# Nanobody mutations at an acidic site on a Streptomyces YrhB domain

A tryptophan at the end of an aspartate-rich loop is the landmark of this site on the target, a YrhB domain-containing protein from Streptomyces. The binder is a nanobody, and each candidate is compared with the baseline, the best design up to that point. All structures and effects on binding are computed, and none has been tested by experiment.

Target sequence, possibly one domain of the protein: MLNHGEALRVAEALLQQERGPYDPELVIDYENAEIRGGLLIAPFNSPEYLESRDPQDMLLDCWPILVDLKSGKARLGTIEDRQLWQEE

Starting nanobody: QVQLQESGGGLVQAGGSLRLSCAASGTTIEFYLTGWYRQAPGKEREFVAAISRYGEIEYADSVKGRFTISRDNAKNTVYLQMNSLKPEDTAVYYCAVGEGRYRSIRDFNYWGQGTQVTVSS

Backbone model:
């Protein structure tokens, strides 16, 4: 079972693996990463947005990476996963 | 070759409404960030509204509650419904497309020629 730091490293590795040659720079939003229900939910965006928090810098359609702490498997989130990171 | 053609601009009295259209060719707007910017004389171009591939919508604070962005994927067209117009909405309105993924509203790479909107008091 992965601890928080191990899961973040998995998320970071997946993020860079999935980055295409024309994608902007992408970084994990460590301040807003959280564990819920056995998953690490790791948001990501541009370095510019993470520094400014200006909505105009926010890259759209950046769904959090999901890391299963038990299996260590990770994937990019989709809009259909939004219930996993939204407040009820 | 991507081309964007705006229409629907004109002169309207304050409190009135206009609907802008932007017909696209050479791209399929369903798959990309599309939006509207405006530029008044002597001012910088400013963001108005955008809609992402997945239908996430962002508005400038100055137009929230008054303007509505939408698109018709079958017609490859994006719309801006402008209600409760004010003289400060007077500008040239530009349609824009951000081809590629992971785009912010600052990262549009194709632009239309613009349509004039004039709101008289």
């Amino acid at each position: 079972m992965l601890n928080h730091g191990e899961a973040l490293r998995v998320a970071e590795a997946l993020l860079q693996q999935e980055r295409g040659p024309y994608d902007p720079e992408l970084v994990i939003d460590y301040e807003n990463a959280e564990i819920r229900g056995g998953l690490l939910i790791a948001p990501f965006n541009s370095p510019e947005y993470l520094e400014s928090r200006d909505p105009q810098d926010m890259l759209l359609d950046c769904w959090p990476i999901l890391v299963d702490l038990k299996s260590g498997k990770a994937r990019l989130g989709t809009i259909e996963d939004r219930q996993l990171w939204q407040e009820e | 070759q991507v081309q964007l053609q705006e229409s629907g601009g004109g002169l309207v009295q304050a409190g009135g409404s206009l609907r802008l259209s932007c017909a696209a060719s050479g791209t399929t707007i369903e798959f990309y960030l599309t939006g509207w910017y405006r530029q008044a004389p002597g001012k910088e171009r400013e963001f108005v509204a955008a809609i992402s591939r997945y239908g996430e919508i962002e508005y400038a604070d100055s137009v929230k509650g008054r303007f509505t962005i939408s698109r018709d994927n079958a017609k490859n067209t994006v719309y801006l419904q402008m209600n409760s117009l004010k003289p400060e909405d007077t500008a040239v309105y530009y349609c824009a497309v951000g081809e590629g993924r992971y785009r912010s509203i600052r990262d549009f790479n194709y632009w239309g020629q613009g349509t004039q909107v004039t709101v008289s008091s």

Residues are numbered sequentially along each chain, not by an antibody scheme. At the start, the nanobody's CDR2 loop meets target Leu60, Asp61 and the landmark Trp63, while CDR3 spans a surface running from target Asp23 to Asp54 and Asp57.

## 1. p.Tyr102Asn

Tyr102 in CDR3 nestles among target Asp23, Pro24, Leu26, Phe44, Leu59, Asp61 and Cys62. With asparagine in its place, predicted binding is greatly reduced, and tyrosine stays. The model finds no reliable placement for the nanobody. A short polar side chain probably cannot fill this largely hydrophobic pocket.

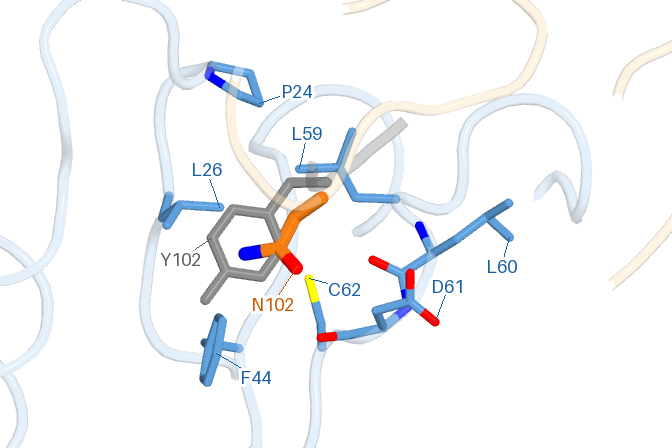
The p.Tyr102Asn mutation, with the old side chain in gray, the new one in orange, and target residues including Leu26, Phe44 and Cys62 in blue. Throughout, dashed lines are the polar contacts of just the one model drawn; the text goes by what most predictions agree on, which may be fewer bonds.

## 2. p.Tyr54Ser

In CDR2, Tyr54 rests against target Asp61 and Trp63. The serine candidate outperforms the starting design in silico and becomes the baseline. Ser54 still touches Trp63 and now hydrogen bonds to Asp61 through both backbone and side chain, although binder Arg101 loses its packing against target Asp23. A small hydroxyl-bearing residue may let the loop approach the aspartate more closely than a bulky ring allows.

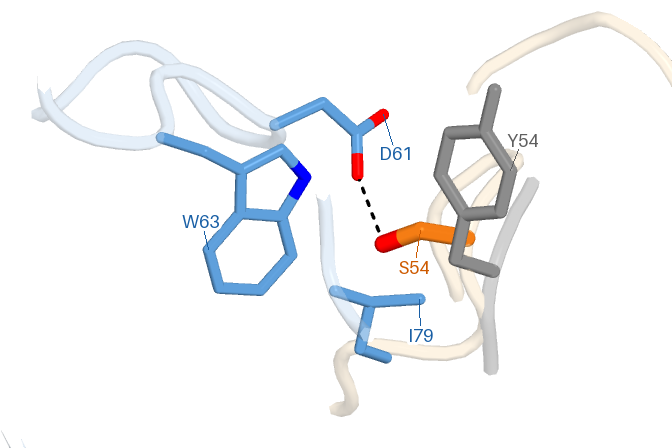
The p.Tyr54Ser mutation beside target Asp61, Trp63 and Ile79.

## 3. p.Leu33Tyr, p.Arg103Tyr and p.Ser104Gly

Leu33 in CDR1 grazes target Leu60. In CDR3, Arg103 pairs backbone to backbone with that leucine, while Ser104 hydrogen bonds to the target's Gln56 backbone in the starting design and lies against Asp57 and Leu59. By the model, this candidate is far less likely to bind, and it is discarded. No dependable complex emerges. Added ring bulk or a looser CDR3 could be responsible, but the mutations cannot be separated.

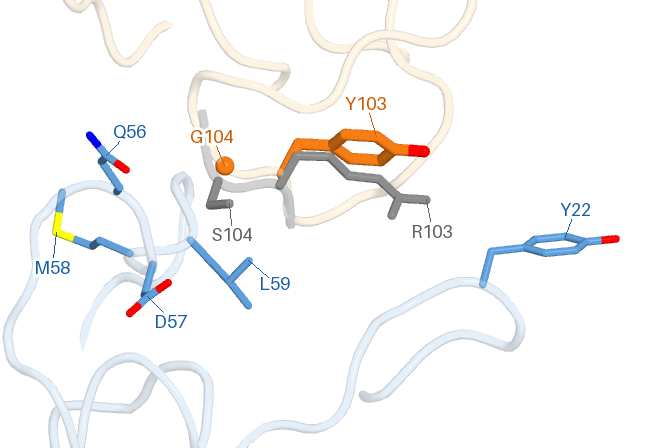
The p.Arg103Tyr and p.Ser104Gly mutations near target Tyr22, Gln56, Asp57 and Leu59.

## 4. p.Thr34Met

Thr34 in CDR1 has no persistent contact with the target. Predicted binding is essentially unchanged with methionine, so the baseline stands. The longer side chain also fails to engage the target, which suggests that the position lies outside the interface.

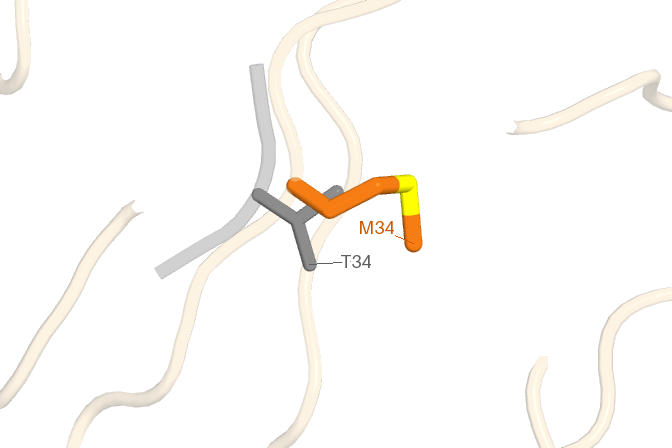
The p.Thr34Met mutation, with no target residue near enough to be drawn.

## 5. p.Ile105Thr

Ile105 in CDR3 leans on target Gln56. The calculation has no clear preference between it and threonine, and isoleucine is retained. Thr105 only brushes the glutamine, so the original packing seems to contribute little.

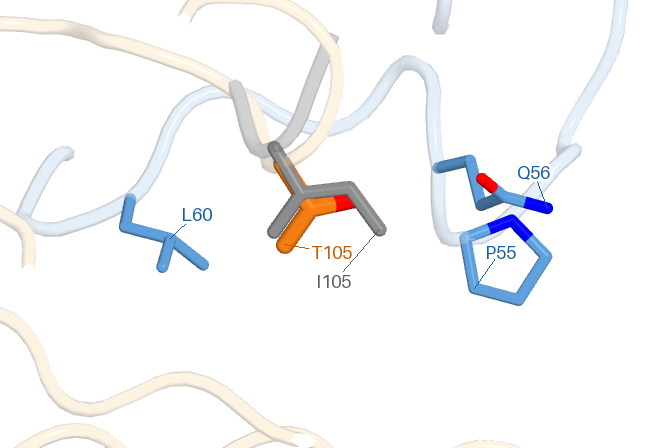
The p.Ile105Thr mutation with target Pro55, Gln56 and Leu60.

## 6. p.Glu58Leu

The nanobody's Glu58, in CDR2, makes only glancing contact with target Met58 and Leu60. Leucine here is predicted to strengthen binding and is carried forward. It settles against target Pro55. Elsewhere, binder Arg101 regains its packing with target Asp23, and binder Tyr102 loses contact with target Leu59. An aliphatic side chain plausibly suits this nonpolar patch better than a carboxylate, especially on an acidic target.

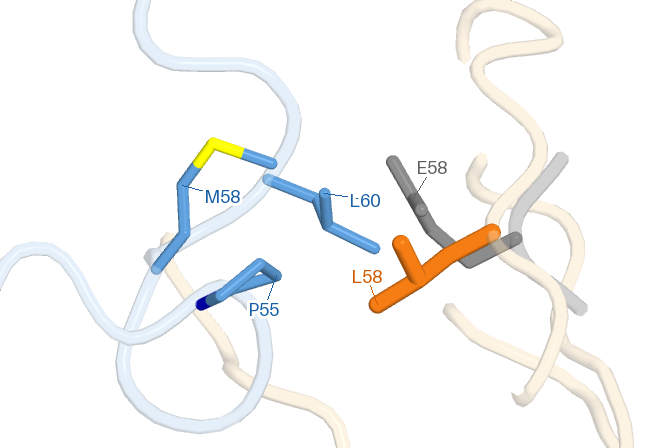
The p.Glu58Leu mutation next to target Pro55, Met58 and Leu60.

## 7. p.Arg106Tyr

Arg106 in CDR3 forms salt bridges with target Asp54 and Asp57, and lies along Gln56 while hydrogen bonding to its backbone. Tyrosine is strongly disfavored by the calculation and is not adopted. It still touches and hydrogen bonds to Gln56, but the salt bridges vanish, and binder Ser104 disengages from target Asp57 and Leu59. Loss of the positive charge is the likely cause, and a new hydrogen bond between binder Ser54 and target Trp63 does not compensate.

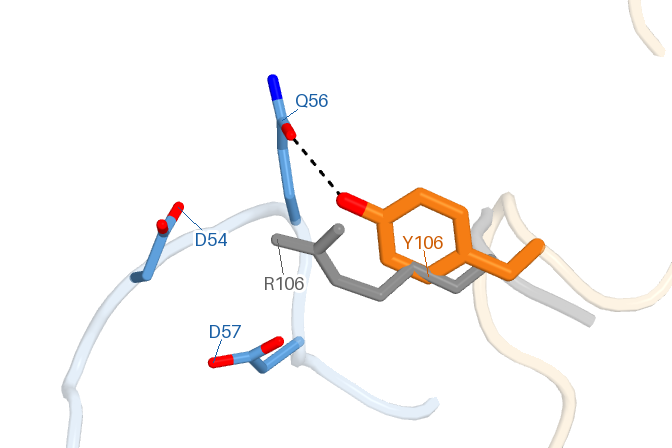
The p.Arg106Tyr mutation with target Asp54, Gln56 and Asp57.

## 8. p.Tyr102Arg

In the baseline, CDR3 Tyr102 contacts target Asp23, Pro24, Leu26, Phe44, Asp61 and Cys62. Arginine underperforms it in silico, and the baseline is kept. Arg102 forms a salt bridge with Asp23, hydrogen bonds to the Asp61 backbone and still reaches Leu26, Phe44 and Cys62, but not Pro24. Binder Arg106 also loses its bond to the target's Gln56 backbone. The long side chain apparently fills the pocket better than asparagine, yet less well than an aromatic ring.

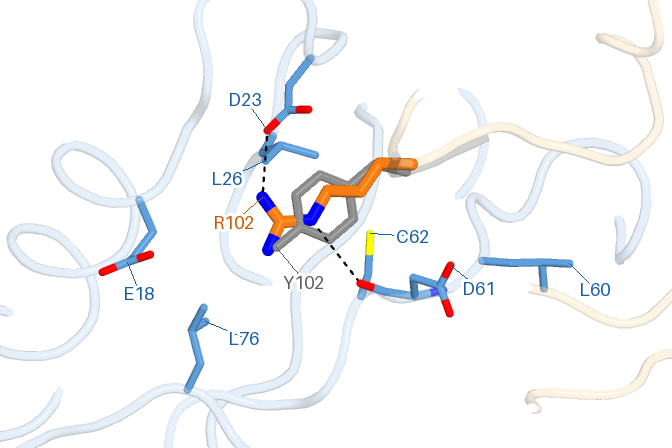
The p.Tyr102Arg mutation among target residues including Asp23, Leu26, Asp61 and Cys62.

## 9. p.Arg106Lys

This candidate exchanges the CDR3 arginine that engages target Asp54, Gln56 and Asp57 for lysine. It is about as likely to bind as the baseline, by the model, and arginine remains. Lys106 keeps the Asp57 salt bridge and the packing against Gln56, but lacks the Asp54 bridge and the backbone hydrogen bond. Together with the tyrosine result, this implies that a positive charge matters more than arginine's exact geometry.

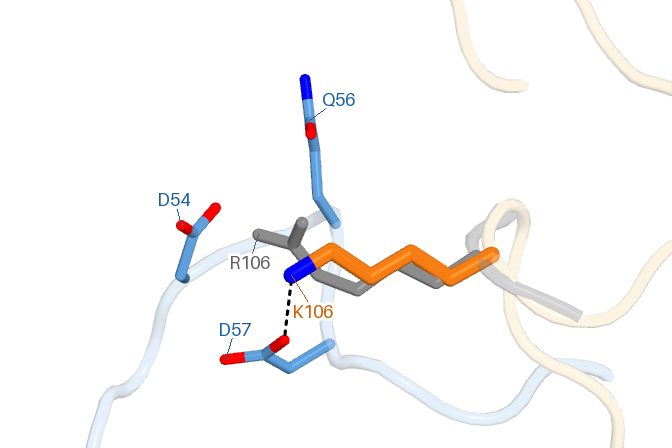
The p.Arg106Lys mutation beside target Asp54, Gln56 and Asp57.

## 10. p.Ser54Thr

Ser54 in CDR2 hydrogen bonds to target Asp61 and, in this baseline, touches Trp63 and Ile79. Threonine leaves predicted binding about the same and is not carried forward. It preserves the bonds to Asp61, packs against that residue and adds a hydrogen bond to Trp63, while the Ile79 contact drops out. Binder Glu56 also gains contact with target Leu60. Either small hydroxyl residue appears to serve here.

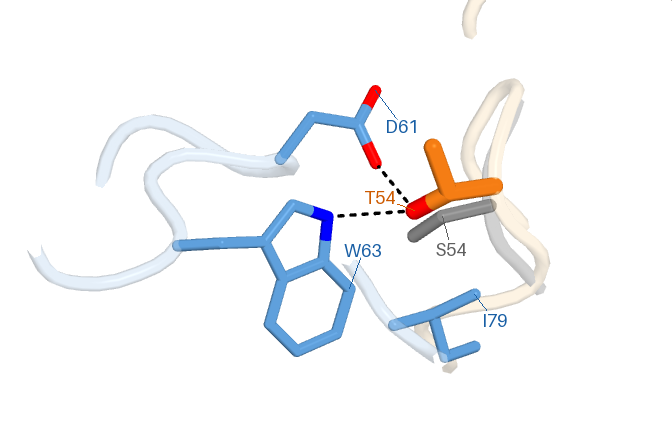
The p.Ser54Thr mutation near target Asp61, Trp63 and Ile79.

## 11. p.Ser52Lys, p.Glu56Val and p.Ser104Asp

In CDR2, Ser52 touches target Leu60 and hydrogen bonds to Asp61. Binder Glu56 rests on target Trp63 and bonds to the Asp61 backbone, close to that residue's negative charge. Ser104 in CDR3 adjoins target Asp57 and Leu59. Together the mutations are predicted to weaken binding severely, and none is kept. The modeled pose is too uncertain to assign contacts. Lysine may crowd a tight position, valine cannot make side-chain hydrogen bonds, and aspartate may repel Asp57, but no single cause is isolated.

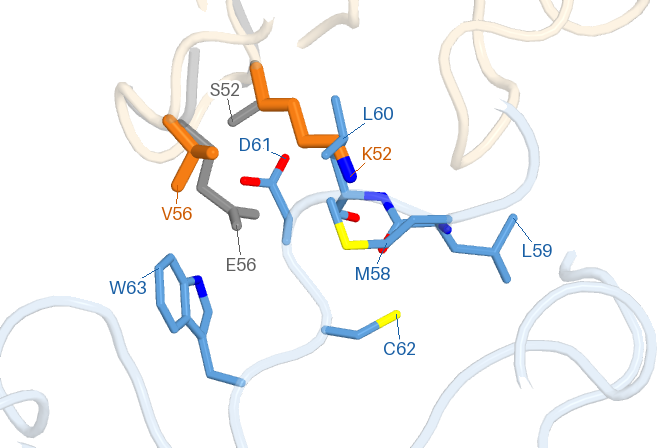
The p.Ser52Lys and p.Glu56Val mutations, laid onto the earlier design's pose, with target Leu60, Asp61 and Trp63.

## 12. p.Asp107Thr

Asp107 in CDR3 only skims target Leu59. Predicted binding is reduced with threonine, so aspartate stays. Thr107 has no lasting target contact, and binder Arg106 loses its hydrogen bond to the target's Gln56 backbone. Candidate 9 lacks that bond at no evident cost, so the contacts do not readily explain this result.

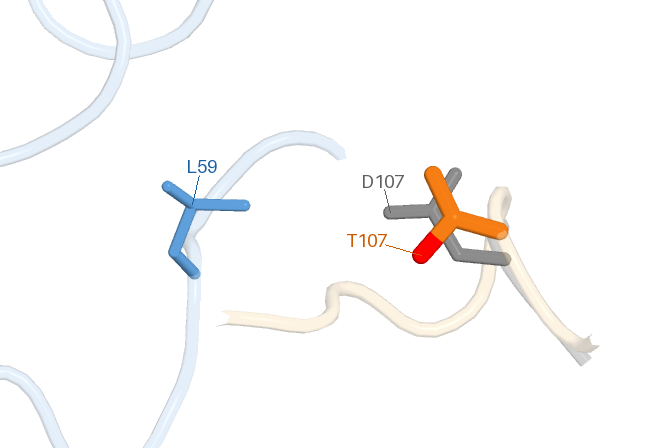
The p.Asp107Thr mutation with target Leu59.

## 13. p.Arg53Lys, p.Arg103Met and p.Ser104Glu

Arg53 in CDR2 and Arg103 in CDR3 use their backbones to hydrogen bond to target Asp61 and Leu60, respectively, and binder Ser104 sits against target Asp57 and Leu59. The candidate underperforms by a wide margin in silico and is set aside. The backbone bonds survive, but Glu104 gives up serine's packing and brings a negative charge close to Asp57. Binder Arg106 loses its salt bridge to target Asp54, and binder Arg101 its packing against target Asp23. Repulsion is a plausible contributor, though either arginine replacement may share the blame.

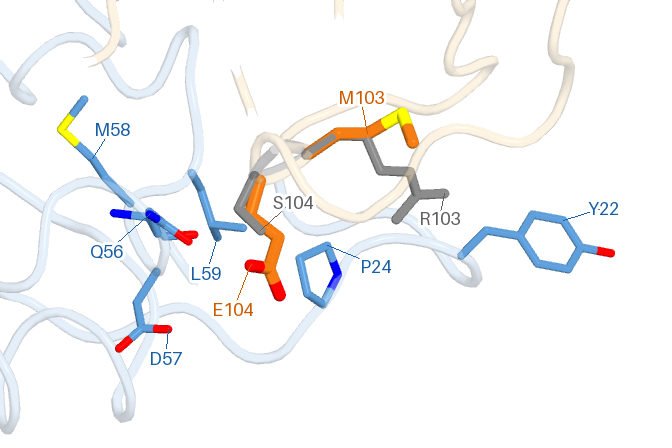
The p.Arg103Met and p.Ser104Glu mutations near target Tyr22, Asp57 and Leu59.

## 14. p.Arg103Ser

Here CDR3 Arg103, whose main chain pairs with that of target Leu60, is mutated alone. The calculation disfavors serine, and the baseline holds. The main-chain bond persists, binder Arg53 gains a salt bridge to target Asp61, and binder Tyr102 regains target Leu59, while binder Arg101 stops packing against target Asp23. These shifts offer no clear explanation. The arginine may provide longer-range attraction to the acidic surface.

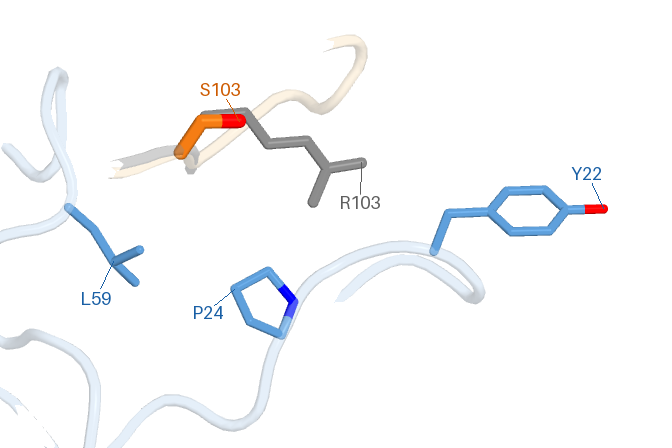
The p.Arg103Ser mutation with target Tyr22, Pro24 and Leu59.

## 15. p.Ser52Asn, p.Arg53Ser and p.Leu58Trp

All three positions lie in CDR2. Ser52 and the Arg53 backbone hydrogen bond to target Asp61, with Ser52 also touching target Leu60, and Leu58 meets target Pro55. Predicted binding is sharply reduced, and the candidate is dropped. Asn52 still bonds to Asp61 and Trp58 lies against Leu60, but Ser53 scarcely reaches the aspartate, and binder Ser54 and Glu56 lose their hydrogen bonds to it. The combined mutations probably displace the loop from Asp61.

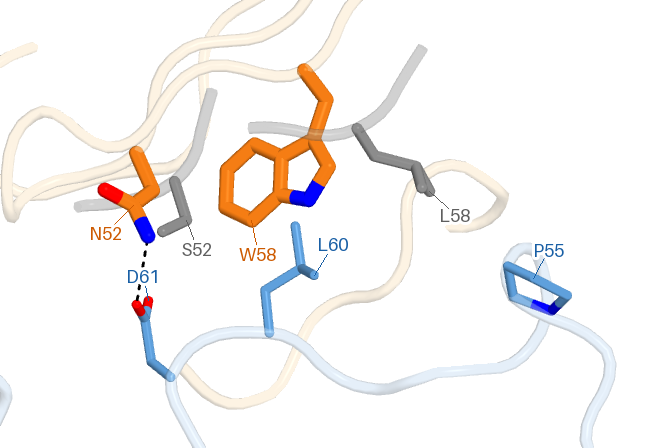
The p.Ser52Asn and p.Leu58Trp mutations beside target Pro55, Leu60 and Asp61.

## 16. p.Tyr32His, p.Gly55Asp and p.Glu56Gln

Neither Tyr32 in CDR1 nor Gly55 in CDR2 consistently touches the target. Binder Glu56 lies on target Trp63 and bonds to the Asp61 backbone, near its carboxylate. By the model, this candidate is more likely to bind, and it becomes the baseline. His32 remains out of contact, and Asp55 just grazes target Ile79. Gln56 keeps glutamate's packing and hydrogen bond and adds target Leu60. Binder Ser54 gains a hydrogen bond to Trp63, binder Leu58 shifts from target Pro55 to Met58 and Leu60, and binder Arg53 loses its backbone bond to Asp61. Relief of repulsion at position 56 is a reasonable explanation, but no candidate tests it alone.

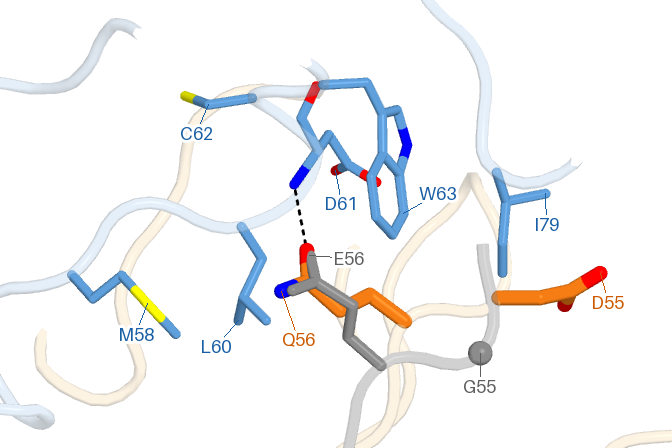
The p.Glu56Gln and p.Gly55Asp mutations with target Leu60, Asp61, Trp63 and Ile79.

## The final design and what the predictions favor

Candidate 16 is the best design overall. It carries p.Tyr32His, p.Tyr54Ser, p.Gly55Asp, p.Glu56Gln and p.Glu58Leu. Its predicted binding is greatly improved over the start, and its interface is modeled with confidence.

Final nanobody: QVQLQESGGGLVQAGGSLRLSCAASGTTIEFHLTGWYRQAPGKEREFVAAISRSDQILYADSVKGRFTISRDNAKNTVYLQMNSLKPEDTAVYYCAVGEGRYRSIRDFNYWGQGTQVTVSS

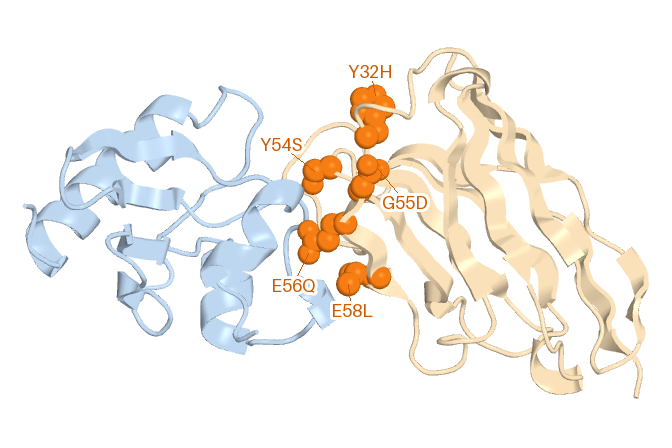
The whole final complex, with the target in pale blue, the nanobody in pale orange, and side chains that differ from the start as orange spheres.

In CDR3, the predictions favor an aromatic Tyr102 in the pocket around target Leu26 and Phe44, and arginine or lysine at position 106 facing target Asp57. Binder Arg101 pairs with target Asp23 but is never varied. Binder Arg103 and Asp107 are preferred to the replacements tried, for reasons their contacts leave unclear, whereas position 105 tolerates threonine.

In CDR2, they favor hydrogen bonds around target Asp61, supplied by Ser52, serine or threonine at position 54, and probably a neutral glutamine at 56. Leucine at binder position 58 suits the neighboring nonpolar patch. The predictions argue against replacing the ring at 102 with a short polar or charged side chain, or removing the positive charge at 103 or 106. On the less certain evidence of combined mutations, they also discourage larger residues at 52 and acidic ones at 104.